# Substitutions in an antibody Fv directed at catechol 2,3-dioxygenase

The target was a catechol 2,3-dioxygenase from Hyphomicrobiales, possibly a single domain of the protein. Its site comprised largely hydrophobic strands bordered by a helix and by loops bearing charged residues. All structures and binding outcomes described here were computed, and none was measured experimentally.

Target sequence: MSAVRYFVRDVQEAIAFYTDVLEFELIAQYGPAMAIVRRGSLTLWLAGPRSSAAQPTAEGETPSAGGWNRIVLITDDLTSRQAGIEAAGCTIRVPLRTGPGGSQLVILDPSGNSIELFEEG

Starting Fv: VH: QVQLVQSGAEVKKPGSSVKVSCKASGYTFSNLDVSWVRQAPGQGLEYLGIIMDLFGTTNYNEKFKGRVTITADKSTSTAYMELSSLRSEDTAVYYCARQVIDFSPINAISWVWGQGTMVTVSS VL: DVVMTQSPLSLPVTLGQPASISCRSSQSLVTSDGTDFLYWFQQRPGQSPRRLIYEGFNRASGVPDRFSGSGSGTDFTLKISRVEAEDVGVYYCMQYFFLPLTFGQGTKLEIK

The predicted pose of the binder on its target:
């Protein structure tokens, strides 16, 4: 099995976002430290501040959200979904744009992790 | 509905081992995270350990470290708990339990228990 | 390990009257989101435990509305508004904020 780990500031907040806004399914939760959500074949590990993975490295780096690497959710009718995303108050990192392969919208979760919504052309 | 069905009662001699099975059925069989808890006669509930199958790891109660082994078999949706070097004080009902998603208006985690397996350790 | 302390350990109650069971945790069980990782189970005589309340106050599916949970952080209460004969048994609180999972000692509810 493969998964993507996203660092989140609060696991309960993240569960609500991914299940309510992005239609992920909650699979498991390990107290306040971590949760596992899934959408189709994509498994996402939501790692909170109490998780072992969120602890500083020996060199003092603290793992955090905010990078540009991101999960990509294949989405039908991206224009329609953008309206719902805006109504939900989500931060848009890259506005809707269209290229040869399709249309892209990049949003942030509540912790600043990037999520790409992509509609094939 | 999720159901946990455990193997039948066992009578064991001191120094031997017991392996109890816990088969999951119903709608949440994709996840085999299982906790094991025992209850000695007239006593409260005592945690033995958990297998976090999605991570491939376990956590054991320090009291039983070295004597308890928890495993899972995804192909049969079955978790196992083995307790070695049995003593008379290990006589108890052994339960498996797992978290489940409750489908009320809020997706939340609750817990389901197996029916229990009586293990009697006597000479 | 988180120590869970229940009181009372024995609770005789008259049919139709309310019952209240306290559970105290040695450490806080609430997240900044306000979610309490505190669970209540009911064990009827001769049966395995069954889920009753999850995450502090939510009734599990199929649990009568006479059962309610309240409290937050370190102090939690299970209430039965009107005790019925089928409520006889032992009630346990459990925390899943930390590993290992830990349980209260149990509260035996009896009809007097």
């Amino acid at each position: 099995m493969s998964a993507v780990r996203y660092f989140v500031r609060d696991v309960q907040e993240a569960i609500a976002f991914y299940t309510d806004v992005l239609e992920f399914e909650l699979i498991a939760q390990y107290g306040p430290a971590m949760a596992i959500v899934r959408r189709g074949s994509l498994t996402l590990w939501l790692a909170g501040p109490r998780s072992s993975a969120a602890q500083p490295t020996a060199e003092g780096e603290t793992p955090s959200a905010g990078g540009w690497n991101r999960i990509v959710l294949i989405t039908d009718d991206l224009t329609s979904r953008q309206a719902g995303i805006e109504a939900a108050g989500c931060t848009i990192r890259v506005p809707l744009r269209t290229g040869p392969g399709g249309s892209q919208l990049v949003i942030l979760d509540p912790s600043g992790n990037s999520i790409e919504l992509f509609e094939e052309g | 509905q999720v159901q946990l069905v455990q193997s039948g009662a066992e009578v064991k001699k001191p120094g031997s081992s017991v392996k109890v099975s816990c088969k999951a059925s119903g709608y949440t069989f994709s996840n085999l995270d299982v906790s094991w808890v025992r209850q000695a006669p007239g006593q409260g509930l005592e945690y033995l350990g958990i297998i976090m199958d999605l991570f491939g790891t376990t956590n054991y109660n320090e009291k039983f470290k070295g004597r308890v082994t928890i495993t899972a078999d995804k192909s049969t949706s079955t978790a196992y708990m083995e307790l070695s070097s049995l003593r008379s004080e290990d006589t108890a009902v052994y339960y498996c339990a797992r978290q489940v998603i409750d489908f009320s208006p809020i997706n939340a985690i609750s817990w389901v228990w197996g029916q229990g397996t009586m293990v009697t350790v006597s000479s | 390990d988180v120590v869970m302390t229940q009181s009372p350990l024995s609770l005789p109650v008259t049919l139709g009257q309310p019952a209240s069971i306290s559970c105290r945790s040695s450490q806080s069980l609430v997240t900044s989101d306000g979610t309490d990782f505190l669970y209540w189970f009911q064990q009827r005589p001769g049966q395995s435990p069954r889920r009753l309340i999850y995450e502090g106050f939510n009734r599990a599916s199929g649990v009568p509305d006479r059962f309610s949970g309240s409290g937050s952080g370190t102090d939690f209460t299970l209430k039965i508004s009107r005790v019925e004969a089928e409520d006889v048994g032992v009630y346990y609180c459990m925390q899943y904020f930390f590993l290992p999972l830990t349980f209260g000692q149990g509260t035996k509810l009896e009809i007097k």

Binder residues are prefixed VH or VL, and numbering is sequential along each chain, following no antibody scheme. In the starting model, target Tyr30 lay among VH Asp33, VH Met52, VH Phe55 and VL Tyr96. CDR-H3 met target Leu26 and Gln29, while the VL loops reached target Asp10, Gln12, Pro32 and Arg50. Each step was compared with the parent sequence, the best design up to that point.

## 1. VH Gln99→Asp, VL Ser32→Lys and VL Thr35→His

The predicted verdict on VH Gln99→Asp, VL Ser32→Lys and VL Thr35→His was that binding worsened. In the parent, VH Gln99 hydrogen-bonded to the backbone of target Gln29, VL Ser32 bonded to target Asp10, and VL Thr35 rested against target Gln12. The variant could not be placed reliably, and no single substitution could be blamed.

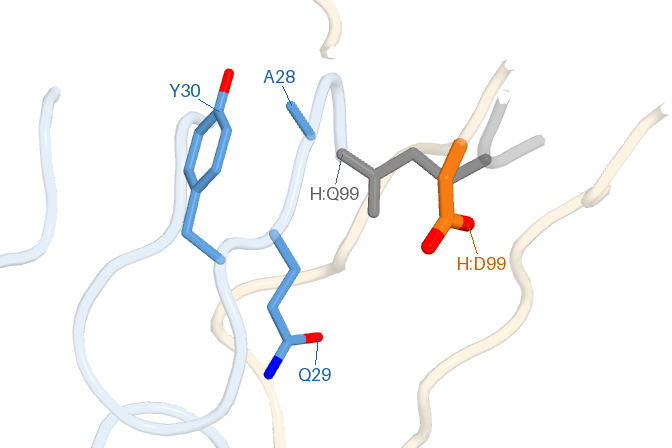
VH Gln99→Asp overlaid on the parent pose near target Ala28, Gln29 and Tyr30, with the old side chain gray, the new one orange and target residues blue. In every panel, a dashed line is a polar contact in that particular model; the text goes by what most predictions agree on, which may be fewer bonds.

## 2. VL Thr31→Ile, Ser32→Tyr and Tyr96→Leu

The variant carrying VL Thr31→Ile, Ser32→Tyr and Tyr96→Leu was predicted to bind more weakly than the parent sequence. The original residues had contacted target Pro32, Asp10 and Tyr30, respectively. Bulkier side chains in CDR-L1 may have disturbed the hydrogen bond to Asp10, but no dependable pose was available to show this.

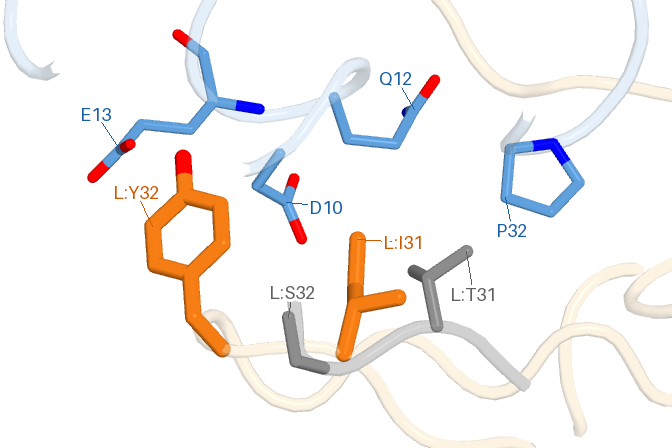
VL Thr31→Ile and Ser32→Tyr with target Asp10, Gln12, Glu13 and Pro32.

## 3. VH Ile109→Tyr

When introduced into CDR-H3, VH Ile109→Tyr impaired predicted binding. The isoleucine had lain against target Leu26 and Gln29. A large phenolic ring may not have fitted that space, although its position remained uncertain.

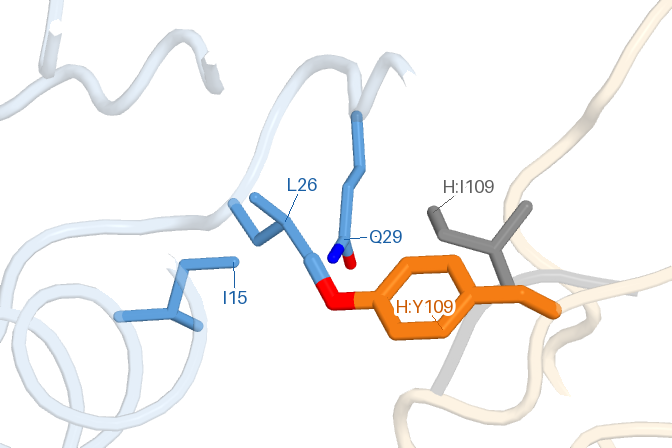
VH Ile109→Tyr with target Ile15, Leu26 and Gln29.

## 4. VH Gln99→Tyr, VL Thr31→Gln and VL Tyr96→Arg

With VH Gln99→Tyr, VL Thr31→Gln and VL Tyr96→Arg applied, computed binding went down. The replaced residues had supplied the hydrogen bond to the backbone of target Gln29 and packing against target Pro32 and Tyr30. No trustworthy pose emerged, and the effects of added bulk and added charge could not be separated.

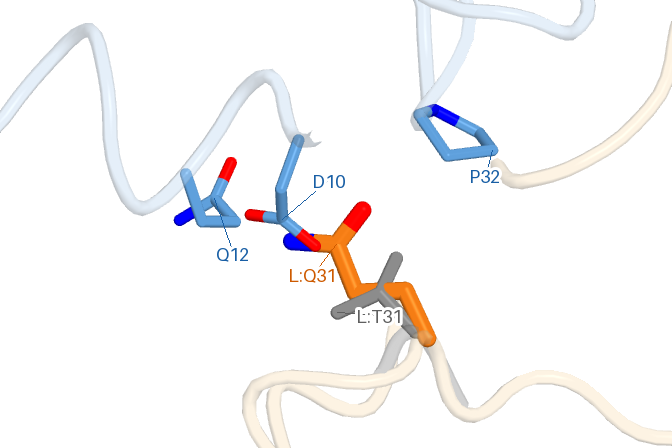
VL Thr31→Gln overlaid on the parent pose near target Asp10, Gln12 and Pro32.

## 5. VH Gln99→Leu

For VH Gln99→Leu alone, the verdict was worse predicted binding. Leucine is close to glutamine in size but lacks the amide that bonded to the backbone of target Gln29. This suggested that the position suited a polar amide, though the variant's own contacts could not be established.

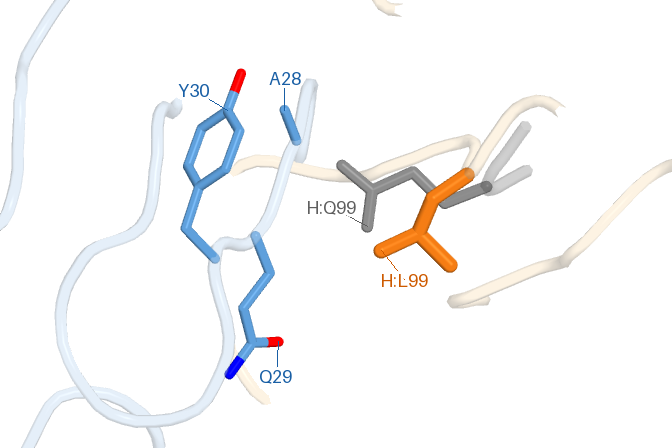
VH Gln99→Leu overlaid on the parent pose near target Ala28, Gln29 and Tyr30.

## 6. VL Tyr96→His

The VL Tyr96→His variant was about equal to the parent sequence in predicted binding. Tyrosine at this CDR-L3 position had packed against target Tyr30, whereas the smaller histidine only grazed the stretch from Gln29 to Pro32. A new contact between VH Asn107 and target Leu26 may have compensated. The starting design remained the parent.

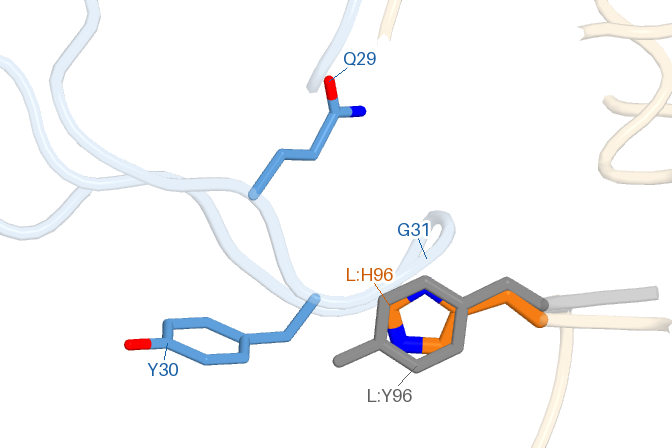
VL Tyr96→His with target Gln29, Tyr30 and Gly31.

## 7. VL Asp33→Ser

When introduced into CDR-L1, VL Asp33→Ser improved predicted binding. The aspartate had lain against target Asp10 and Gln12, bringing two negative charges together. Serine instead formed side-chain and backbone hydrogen bonds with Asp10, which also gained a bond from VL Thr31 and a backbone bond with VL Ser32.

Removing the repulsion probably let the loop settle around the target carboxylate. This apparently outweighed the loss of the VH Gln99 bond to target Gln29 and the VH Leu54 contact with target Met1. The substitution was carried forward.

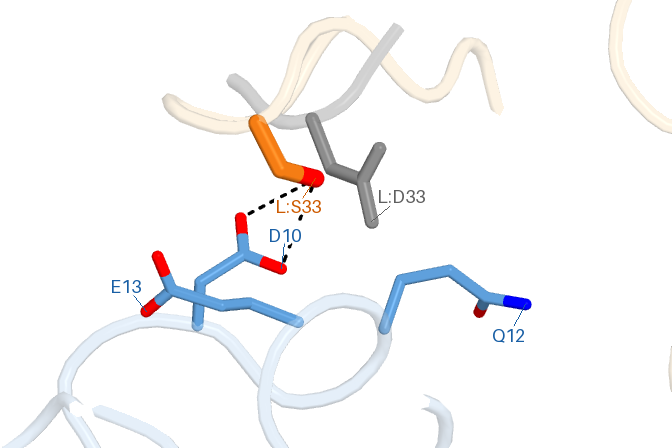
VL Asp33→Ser with target Asp10, Gln12 and Glu13.

## 8. VH Thr57→Glu

Once VH Thr57→Glu was applied, modelled binding fell. Neither residue at this CDR-H2 position made a persistent contact with the target. The backbone hydrogen bond between VL Ser32 and target Asp10 disappeared, but nothing at the substituted position explained the decline.

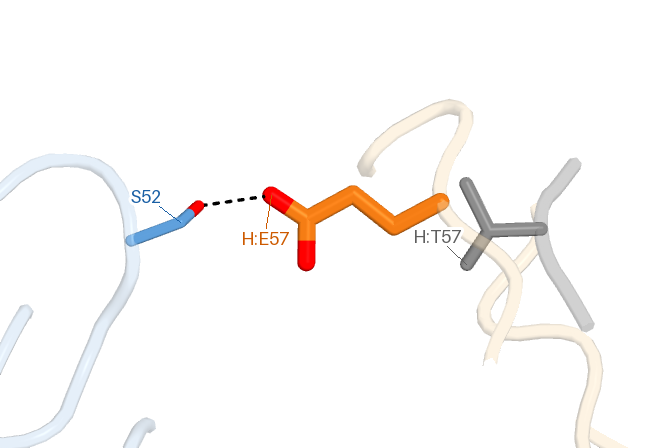
VH Thr57→Glu with target Ser52.

## 9. VH Ile101→Pro

The verdict on VH Ile101→Pro was that predicted binding held roughly steady. Isoleucine had packed against target Leu26, which proline scarcely reached, and VL Ser32 lost its hydrogen bonds to target Asp10. The contacts did not reveal why these losses were tolerated. The parent sequence was kept.

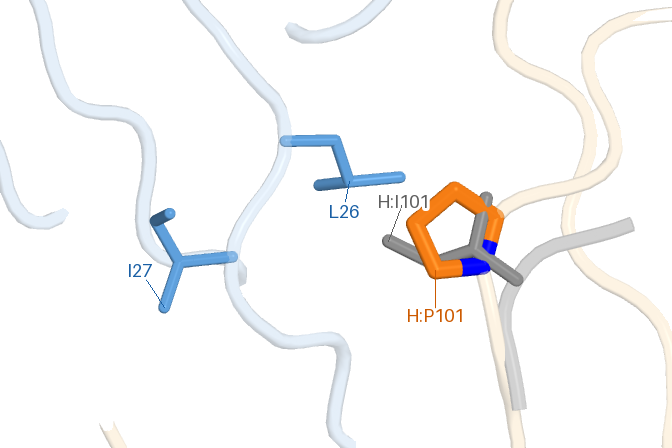
VH Ile101→Pro with target Leu26 and Ile27.

## 10. VL Phe97→Leu

The VL Phe97→Leu variant was predicted to be a far weaker binder than the parent sequence. The phenylalanine, in CDR-L3, had lain against target Pro32 and Arg50, and the variant had no reliable pose. Aromatic faces pack well against proline rings and arginine side chains, so hydrophobicity alone was probably insufficient here.

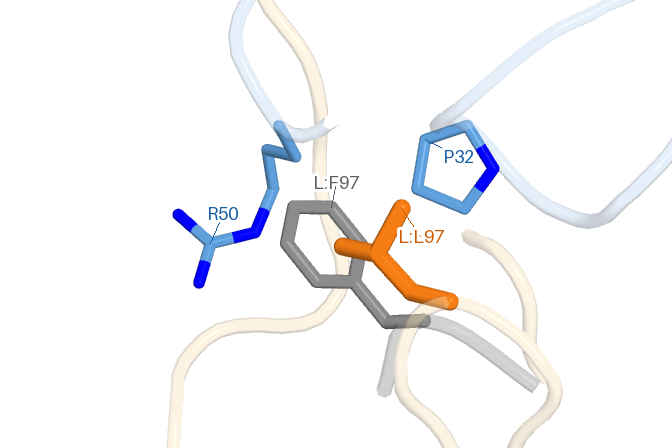
VL Phe97→Leu overlaid on the parent pose near target Pro32 and Arg50.

## 11. VH Met52→Lys, Gln99→Asn and Ile109→Leu

Introduced together, VH Met52→Lys, Gln99→Asn and Ile109→Leu severely impaired predicted binding. In the parent, the methionine packed against target Tyr30, the glutamine lightly touched target Gln29, and the isoleucine met target Leu26. Burying a lysine charge beside Tyr30 was one plausible cost, but the pose was unresolved and either conservative change could have contributed.

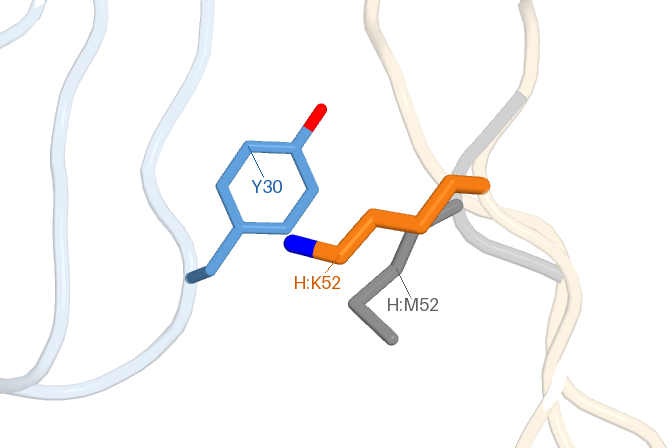
VH Met52→Lys overlaid on the parent pose near target Tyr30.

## 12. VH Asp33→Phe

With VH Asp33→Phe applied, computed binding dropped sharply. This CDR-H1 aspartate had both touched and hydrogen-bonded to target Tyr30. The variant could not be positioned with confidence, but phenylalanine cannot form that bond and may have crowded the tyrosine. Unlike the VL aspartate replaced in step 7, this one appeared to have a suitable partner.

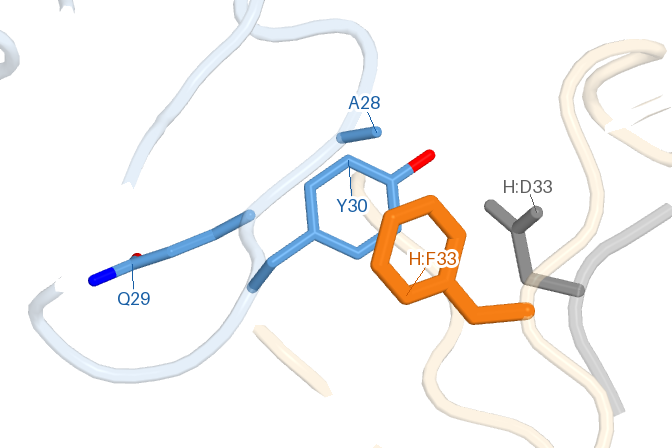
VH Asp33→Phe overlaid on the parent pose near target Ala28, Gln29 and Tyr30.

## 13. VH Phe55→Ile

The predicted verdict on VH Phe55→Ile was greatly improved binding. From CDR-H2, isoleucine contacted the same target residues as phenylalanine had: Tyr30, Met34, Ile36 and Trp45. Elsewhere, VH Gln99 regained its hydrogen bond to the backbone of target Gln29.

The smaller, branched side chain may have fitted this hydrophobic patch better and allowed CDR-H3 to reseat, although the contacts only partly accounted for so large a gain. The variant became the parent sequence.

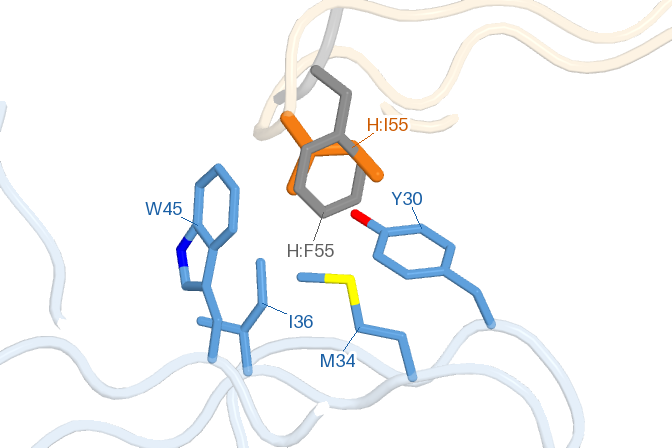
VH Phe55→Ile with target Tyr30, Met34, Ile36 and Trp45.

## 14. VH Thr57→Glu, VH Ile106→Lys and VL Phe98→Glu

The variant combining VH Thr57→Glu, VH Ile106→Lys and VL Phe98→Glu was predicted to bind more strongly than the parent sequence. Whereas VH Ile106 had made no lasting contact, lysine reached from CDR-H3 to the target helix, forming a salt bridge with Asp20, packing against Thr19 and hydrogen-bonding to its backbone. VL Glu98 replaced packing against target Arg50 with a salt bridge. VL Thr31 also gained contact with target Pro32, while VL Phe37 lost its packing against target Gln12.

The new charge pairs were the likeliest source of the gain, though neither was tested alone. VH Glu57 still had no stable partner and had been unfavorable by itself in step 8. All three substitutions were carried forward.

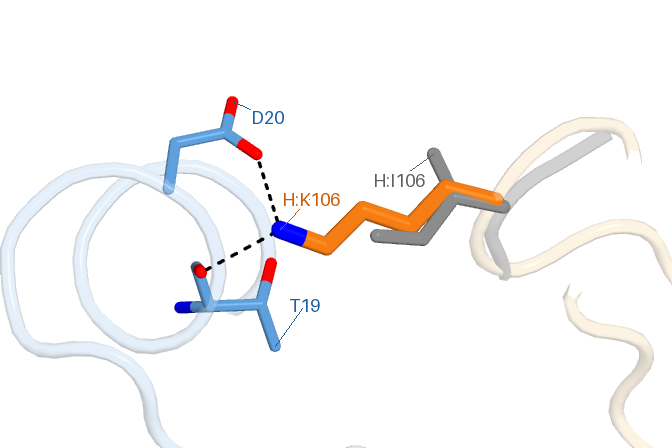
VH Ile106→Lys with target Thr19 and Asp20.

## 15. VH Met52→Ile, VL Thr35→Val and VL Glu98→Phe

When introduced together, VH Met52→Ile, VL Thr35→Val and VL Glu98→Phe greatly impaired modelled binding. VH Ile52 still met target Tyr30 and VL Val35 still met target Gln12, but VH Ile55 lost its contact with Tyr30. The restored VL Phe98 lay against target Arg50 without a salt bridge. Both the missing charge pair and altered packing around Tyr30 may have mattered, in unknown proportions.

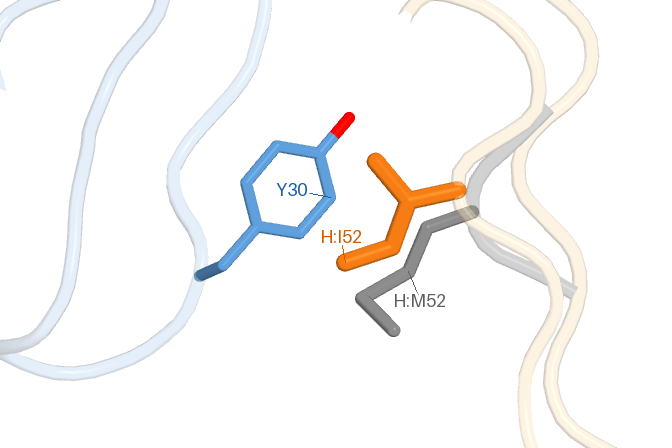
VH Met52→Ile with target Tyr30.

## 16. VH Phe103→Gly, VL Thr31→Ile and VL Phe97→Pro

Once VH Phe103→Gly, VL Thr31→Ile and VL Phe97→Pro were applied, predicted binding fell steeply. The glycine gave up a marginal contact with target Glu25. VL Ile31 remained against target Pro32 but lacked the hydroxyl that had bonded to target Asp10, and the backbone bonds of VL Ser32 and Ser33 to Asp10 also vanished. VL Pro97 only brushed Pro32 and no longer met target Arg50, consistent with the aromatic preference inferred in step 10.

VH Lys106 also lost its packing against target Thr19. New contacts from VH Asn31 and Ile101 to target Ile27, and from VH Asn107 to target Ile15, evidently did not compensate. The decline could not be assigned to one substitution.

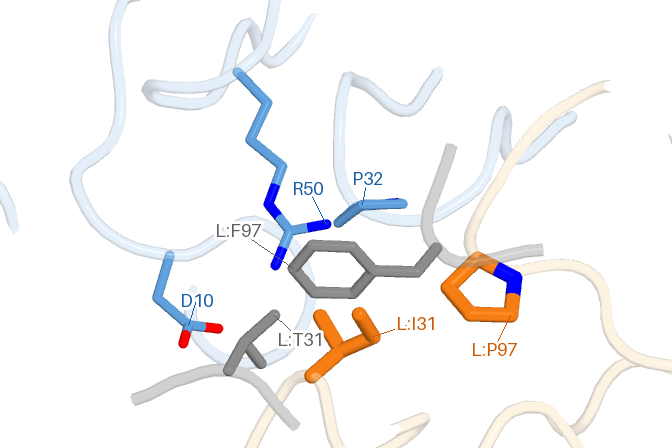
VL Thr31→Ile and Phe97→Pro with target Asp10, Pro32 and Arg50.

## The best design and the preferences of the site

The best design came from step 14 and carried VH Phe55→Ile, Thr57→Glu and Ile106→Lys, together with VL Asp33→Ser and Phe98→Glu. Its interface was modelled with confidence, and its predicted binding was far better than that of the starting Fv.

Final Fv: VH: QVQLVQSGAEVKKPGSSVKVSCKASGYTFSNLDVSWVRQAPGQGLEYLGIIMDLIGETNYNEKFKGRVTITADKSTSTAYMELSSLRSEDTAVYYCARQVIDFSPKNAISWVWGQGTMVTVSS VL: DVVMTQSPLSLPVTLGQPASISCRSSQSLVTSSGTDFLYWFQQRPGQSPRRLIYEGFNRASGVPDRFSGSGSGTDFTLKISRVEAEDVGVYYCMQYFELPLTFGQGTKLEIK

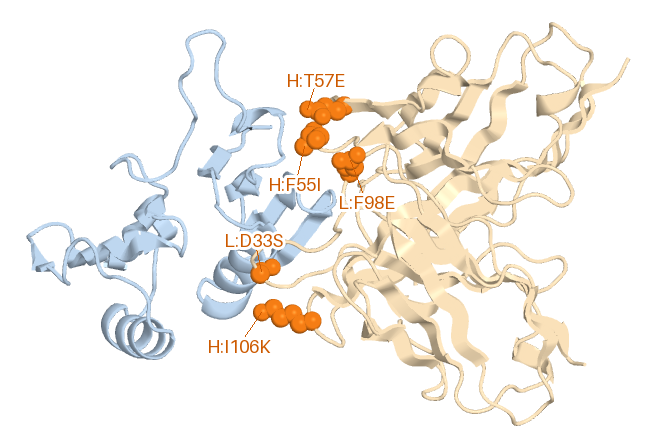
The final complex, with the target pale blue, the binder pale orange and side chains that differ from the start shown as orange spheres.

At the center of the site, the predictions favored enclosing target Tyr30 with a hydrogen-bonding VH Asp33, a flexible, nonpolar VH Met52, and isoleucine in preference to phenylalanine at VH 55. They also favored glutamine at VH 99 for the backbone of target Gln29, isoleucine over tyrosine at VH 109, and an aromatic VL Phe97 against target Pro32 and Arg50. Histidine at VL 96 and proline at VH 101 were tolerated without benefit.

At the rim, the predictions favored small hydroxyl-bearing residues at VL 31 to 33 around target Asp10 and, on evidence from combined substitutions, lysine at VH 106 for target Asp20 and glutamate at VL 98 for target Arg50. They disfavored an acidic residue beside Asp10, hydrophobic replacements for VH Asp33 or Gln99, and removal of the aromatic ring at VL 97.